Mutating a minibinder against a Parvularcula pyrophosphokinase

An arginine stands out on the target surface considered here, its long, charged side chain rising from a helix rich in alanine. The target is 2-amino-4-hydroxy-6-hydroxymethyldihydropteridine pyrophosphokinase from Parvularcula, an enzyme of folate synthesis.

Target sequence: MAVTLISLGSNKRNANASPAKIVMLAANSVASLGKNAKLSSLYRSDAWPDPIAPAYVNAVMRLETDFAAEEILSAILAIEAGFSRIRSTDPAKRYAPRTLDLDLLAHGDVRIETAALSLPHPRMAGRGFVLLPLAEIAPEWRHPVTGETAAEMAAACDPSSVTRLPSTG

Starting binder, 78 residues: DEEDELSDDAREQMIYFKAFMEELLERAKKQPDSPKRRRLIPILIRIAKRFIEKFKNFDSEDSKELFELFRALLKALE

A model of the two together, with the target as the first chain:
């Protein structure tokens, strides 16, 4: 079993759901890939420095799985595509921007660098919308390359770049 | 007894599970037989089985559609 970290994001509603609802529904699908899944609160990241881009709703999930990293990647790509099918009921919009973004952040201590997959995710350390949710649910998680904890990395983030949303309760 | 009552959240989850199963079925039909496809088959079946187990005792039109998609997926992956 490996501890696996997955980021979830949405900035575009589909026919049935807001971005926040899409993230929550996606979390249920992602949780099925393992055991002991834990989802962070939802966070809003403002569309800065690009004020035209819609705001994102983000979360991070921690789970334990016996799937390999490549297998998890294949599954989350299929989950993303499934969410896009619901949005693309209009033929003119069948090829639309993604409603759901799922990224594999880490899979145990695995280090991979291929055209298809880079682990740990090469951009996670610069993303407040990843680090702040991650530190909420796994503050002692340690980056396998840098040795920093999620709490240490989150402390270096600009906290005004994200807003923690209230629990949907 | 919890199998007999479908909550609003469970019904919404089933909609997205159906969309996921439809995506898997489309990929199974479109991809040629290859070593890459053969490596994916057991993964896709394990995932699909986990989703089906969540809804196996529901008696609704949505659950029947989900089971039909699962059967179609297994046949396409043969």

That arginine is the target's R85. All structures here are computed, and every statement about binding rests on a prediction, not a measurement. Mutations are always in the binder, and each design is made from and compared with the current lead, the best design so far.

The starting binder has no reliable placement on the target, so its contacts are unknown. What happens when its first helix receives D9G, I15T, E22S and R27P?

Result: The modelled interaction gets weaker, and the placement stays uncertain. Glycine and proline may destabilize the helix, but no single mutation can be blamed.

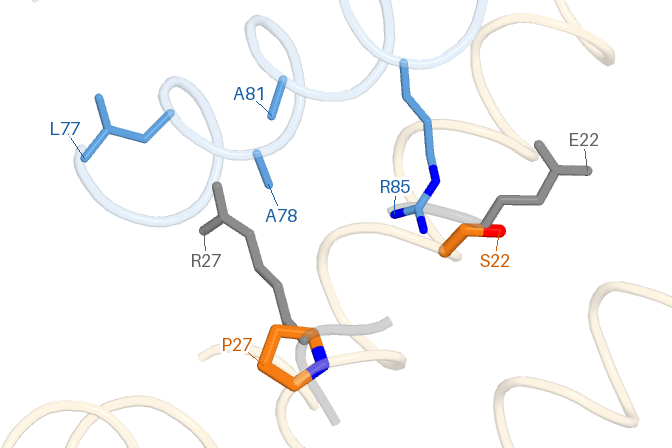
R27P and E22S with target L77, A78, A81 and R85, showing old side chains in gray, new ones in orange and target residues in blue. These views use one predicted model apiece and draw its polar contacts as dashes; the discussion ignores those that don't recur across predictions.

What does E12W do, replacing a first-helix acid that has no known partner with a large aromatic ring?

Result: The mutation is predicted to be tolerated, without benefit, and is not kept. The binder still has no dependable position.

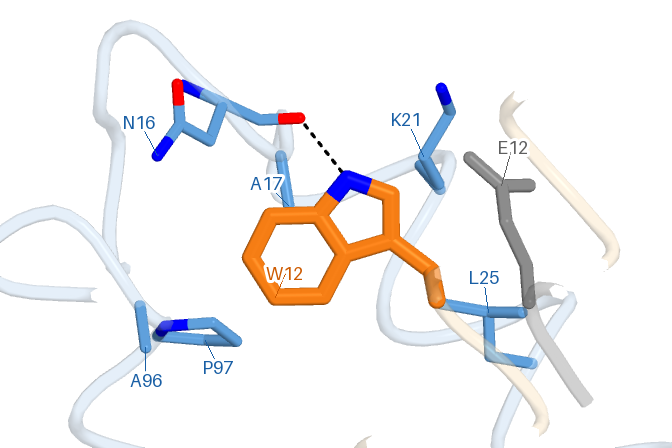
E12W with target A17, K21 and L25 among the residues drawn.

How does F20N fare, trading a first-helix ring, also without known contacts, for a small amide?

Result: Predicted binding is about the same, and the starting binder remains the current lead. Since neither version docks convincingly, this says little about the ring's value at an interface.

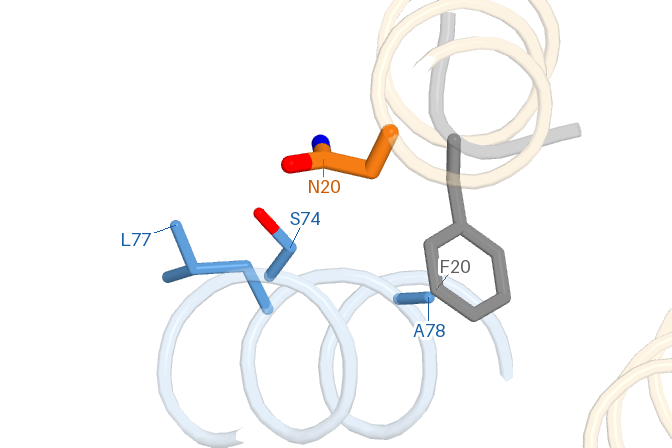
F20N with target S74, L77 and A78, the old binder overlaid on the new pose.

With contacts still undefined, what follows from E12R, Q13N and E23Q in the first helix plus R46K in the second?

Result: The combination is predicted to weaken binding. It makes the binder more positive, but there is no trustworthy pose to link that to the loss.

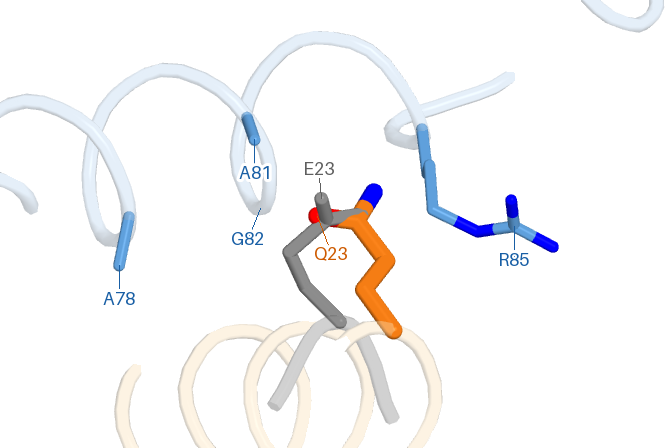
E23Q with target A78, A81, G82 and R85.

E22 lies within the binder's first helix and has no assignable partner. What is the effect of E22P?

Result: This mutation is predicted to be damaging. Docking remains unresolved, though a plausible cause is that proline lacks the backbone hydrogen-bond donor a helix needs.

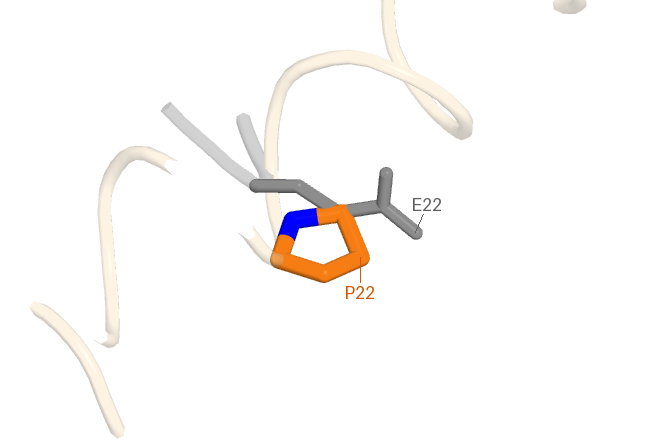
E22P, with the old binder overlaid on the new pose and no target residue near enough to draw.

Another first-helix phenylalanine likewise has no established contacts. What does F17N bring?

Result: The modelled interaction gets stronger, and this design becomes the current lead. The binder now takes a defined position, with N17 just grazing target S29. So light a contact explains little; removing the bulky ring may be what lets the helix settle.

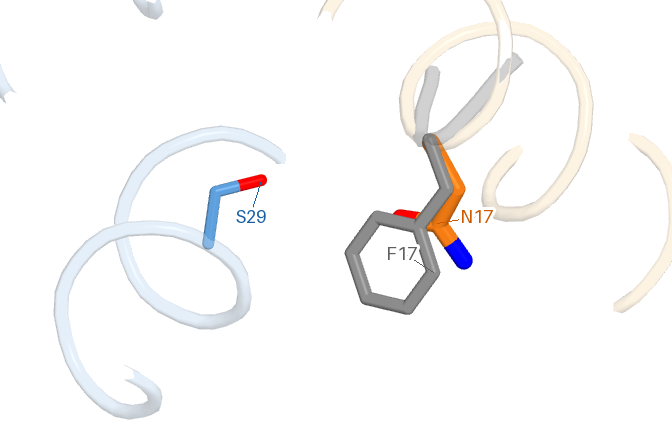
F17N beside target S29.

In the current lead, binder F20 rests against target A78 and I79. What happens with F20G?

Result: Predicted binding falls sharply, and the binder loses its defined position. Once docked, the ring probably supplies important hydrophobic contact, and glycine may also loosen the helix.

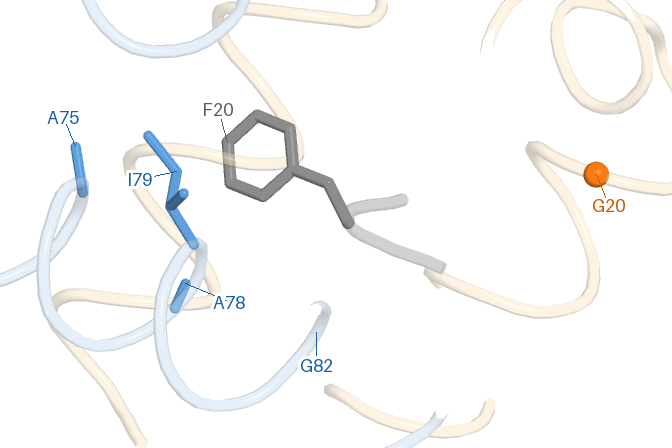
F20G with target A75, A78, I79 and G82, the variant overlaid on the earlier pose.

Binder Q13 hydrogen-bonds to target N28 and the backbone of L25, A19 lies against target G82, R85 and I86, and F20 covers target A78 and I79. In the second helix, R50 pairs with target D66 and touches F67. How do Q13W, A19T, F20M and R50L fare together?

Result: They are predicted to be severely damaging, and no reliable pose remains. Losing polar partners while crowding the alanine's position could explain it, but the effects cannot be separated.

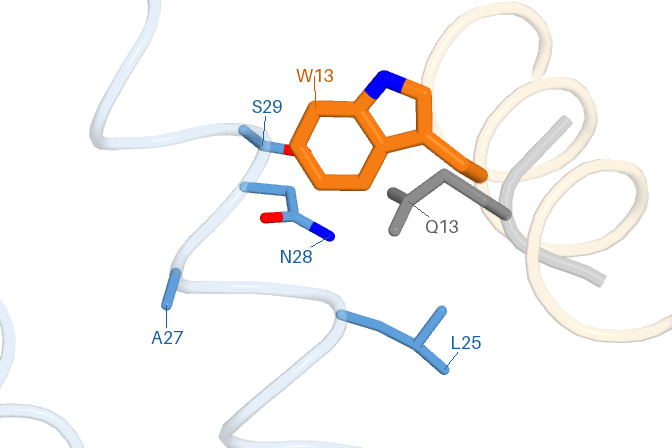
Q13W with target L25, N28 and S29, the variant overlaid on the earlier pose.

I43, in the binder's second helix, touches target E71. What does I43M do?

Result: It is predicted to strengthen binding greatly and joins F17N in the current lead. M43 reaches target F67, I72 and A75 as well as E71, suggesting that a longer, unbranched chain fits this largely hydrophobic patch. Binder N17 gains a hydrogen bond to target N28, and F20 adds target S29 and A75. Meanwhile binder I47 leaves target F67 and A75, and binder R46 loses its salt bridge to target E71.

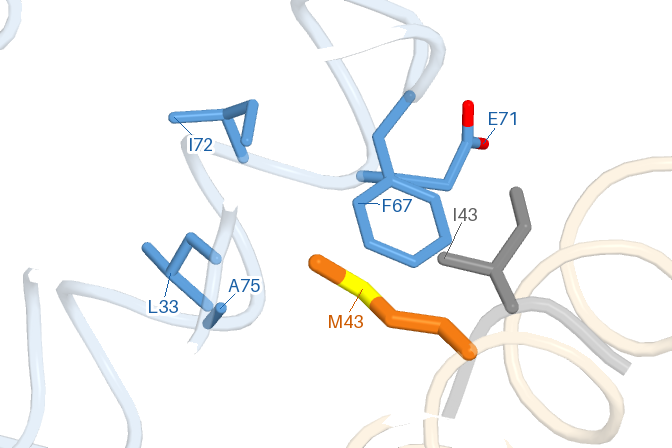
I43M with target F67, E71, I72 and A75, the old binder overlaid on the new pose.

Binder E22 lies against target R85 and forms a salt bridge with it. What is the effect of E22Q, which keeps the shape and removes the charge?

Result: The modelled interaction gets much weaker. Q22 still touches the arginine, and binder E26 takes up a salt bridge to it, which apparently does not compensate in this setting.

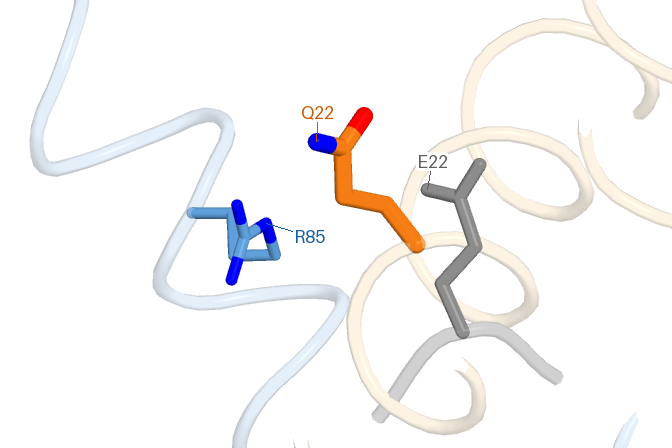
E22Q beside target R85.

Binder A19 sits against target G82 and I86. How does the design respond to A19D?

Result: The mutation is predicted to be tolerated, and the current lead stays. D19 keeps contact with target G82 and forms salt bridges with R85 and R87, but binder E12 and Q13 lose their hold on target L25. The gains and losses may cancel.

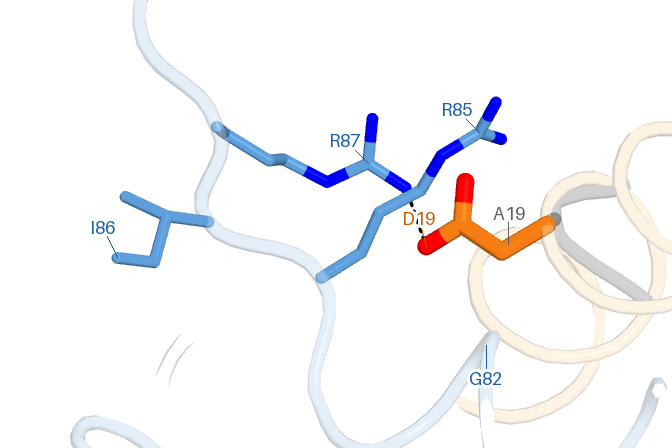
A19D with target G82, R85, I86 and R87.

What about A19Y, R27L, L40N and M43L together? Beforehand, A19 touches target G82 and I86, R27 target L77, L40 target E71, and M43 the target patch of F67, E71, I72 and A75.

Result: This set is predicted to weaken binding. L43 retains only target F67 and E71, N40 has no lasting contact, and L27 merely brushes target S74 and A78. Y19 meets target G82 and R85, while binder I15 and Y16 leave target I86. Poorer hydrophobic packing may outweigh a new hydrogen bond from binder E23 to target Y95.

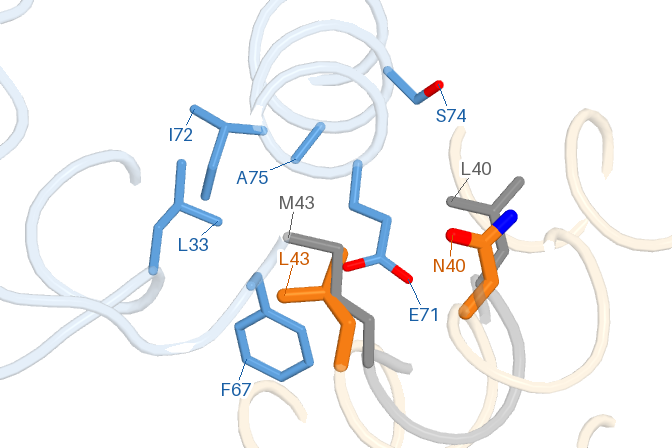
M43L and L40N with target F67, E71, I72, S74 and A75.

Binder N17 hydrogen-bonds to target N28 and S29. What happens with N17S?

Result: A large loss of binding is predicted. S17 makes no consistent contact, probably because serine is too short to stand in for the amide. Binder Q13 also loses its bond to the target L25 backbone, and binder R39 its salt bridge to target E71.

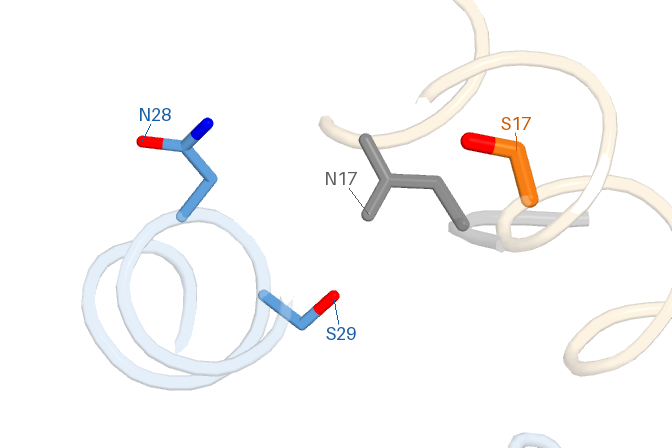
N17S with target N28 and S29.

Binder E22 and E23 both pair with target R85, and E23 also touches target A78 and A81. Binder E5, in a loop, and P42, in the second helix, have no stable target contacts. What comes of E5P, E22Q, E23A and P42R?

Result: The combination is predicted to be advantageous, and all four mutations enter the current lead. A23 rests on target A78, Q22 only skims R85, and P5 and R42 have no steady partner. Binder E26 now pairs with target R85, and binder Y16 gains target I22. Since E22Q alone is predicted to be damaging, its companions presumably offset it, perhaps by removing a helical proline, but the contacts do not settle this.

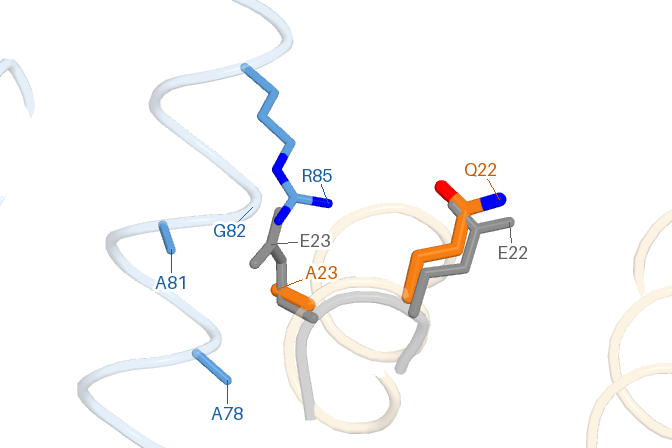
E23A and E22Q with target A78, A81, G82 and R85.

Binder E26 and R39 form salt bridges with target R85 and E71, respectively. L40 grazes target S74, and R50 now hydrogen-bonds to the target backbone at S32 and G34. How do E26Y, R39D, L40T and R50M fare?

Result: The modelled interaction gets far weaker. Y26, D39 and T40 hold no lasting contacts, and M50 touches target S32 and F67 without the hydrogen bonds. Despite some new contacts elsewhere, the lost polar links are a likely cause, and D39 may be repelled by target E71.

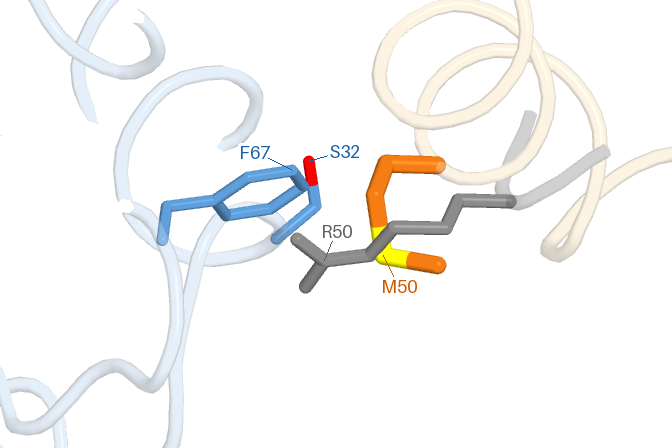
R50M with target S32 and F67, the old binder overlaid on the new pose.

Binder Y16 nestles among target I22, L25, F83 and I86, and F20 among target S29, A75, A78 and I79. Binder R50 and F51 both meet target S32. What do Y16G, F20M, R50K and F51V do?

Result: They are predicted to weaken binding greatly, and the binder shifts on the target. G16 makes only glancing contacts, M20 lies on target L33, A75 and I79, and K50 and V51 disengage. The lost aromatic bulk probably matters, though no mutation is isolated.

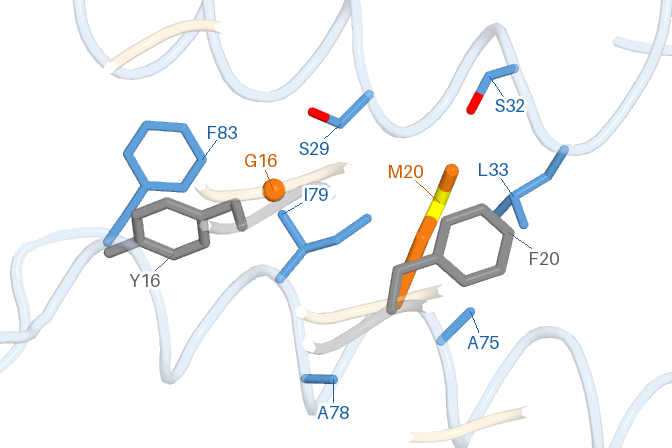
F20M and Y16G with target S29, L33, A75, I79 and F83, the old binder overlaid on the new pose.

Binder E26, R39 and R46 pair with target R85, E71 and D66, respectively, while L40 lightly touches target S74. What follows from E26F, R39F, L40A and R46E?

Result: This design is predicted to bind much more weakly. F39 still lies against target E71 and F26 brushes target R85, but A40 and E46 have no steady partners. Rings apparently cannot replace the charge pairs, and E46 may be repelled by target D66.

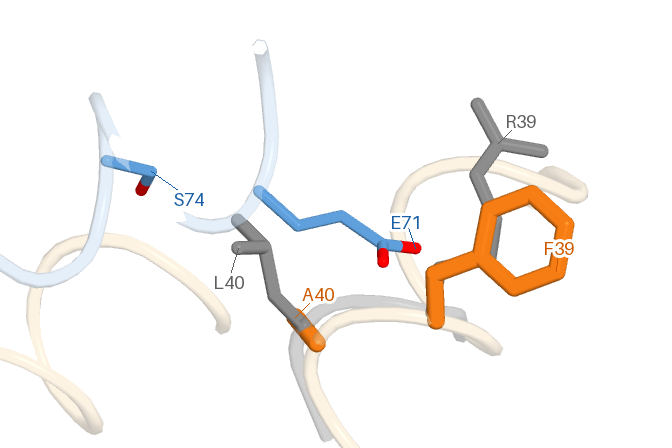
R39F and L40A with target E71 and S74.

K36, in the binder's second helix, makes no lasting contact with the target. What does K36F change?

Result: Predicted binding is essentially unchanged, and the mutation is not kept. F36 touches target E70, a charged neighbour that probably offers a hydrophobic ring little.

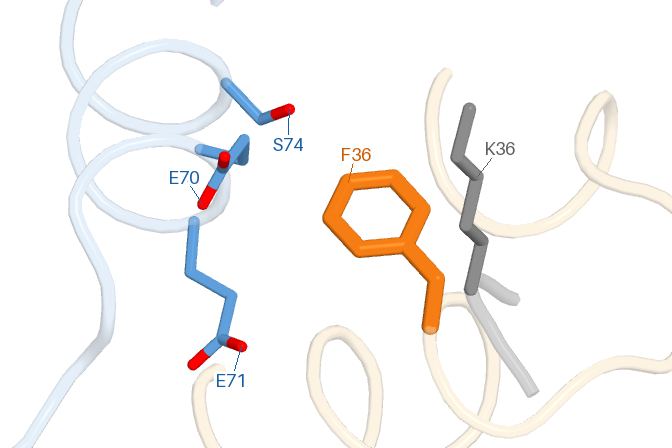
K36F with target E70, E71 and S74.

The best design overall carries E5P, F17N, E22Q, E23A, P42R and I43M. Its modelled interaction is far stronger than that of the starting binder, and its interface is predicted with confidence.

Final sequence: DEEDPLSDDAREQMIYNKAFMQALLERAKKQPDSPKRRRLIRMLIRIAKRFIEKFKNFDSEDSKELFELFRALLKALE

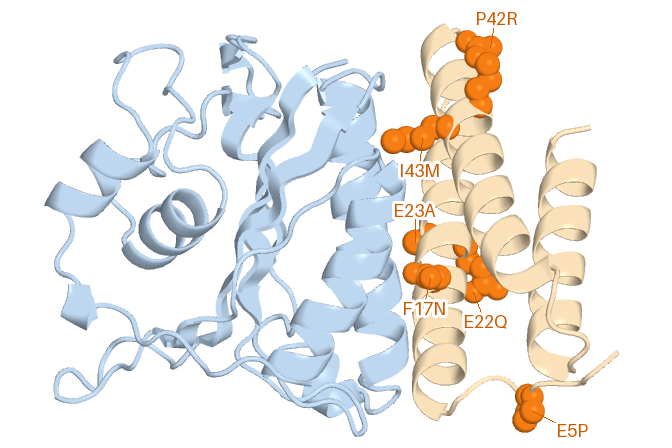
The whole final complex, with the target pale blue, the binder pale orange and side chains that differ from the start as orange spheres.

The predictions favor a binder with a hydrophobic centre spread over two helices. It uses aromatic Y16 against target I22, L25, F83 and I86, aromatic F20 over target A75, A78 and I79, and flexible M43 reaching target F67 and I72. At binder position 17 they favor asparagine, which bonds to target N28 and S29, over phenylalanine or serine. Single mutations support the choices at 17, 20 and 43, while the case for Y16 rests on contacts and a combined change.

Around that centre, the predictions favor complementary polar groups: binder D9 and E12 facing target K21, an acid such as E26 facing target R85, and binder R39 and R46 facing target E71 and D66. Binder Q13 and R50 add hydrogen bonds to the target backbone. They disfavor shrinking the central aromatics, placing glycine or proline within the first helix, and stripping or reversing the surrounding charge pairs, although E22Q shows that a mutation predicted to be damaging alone can still belong to an advantageous combination.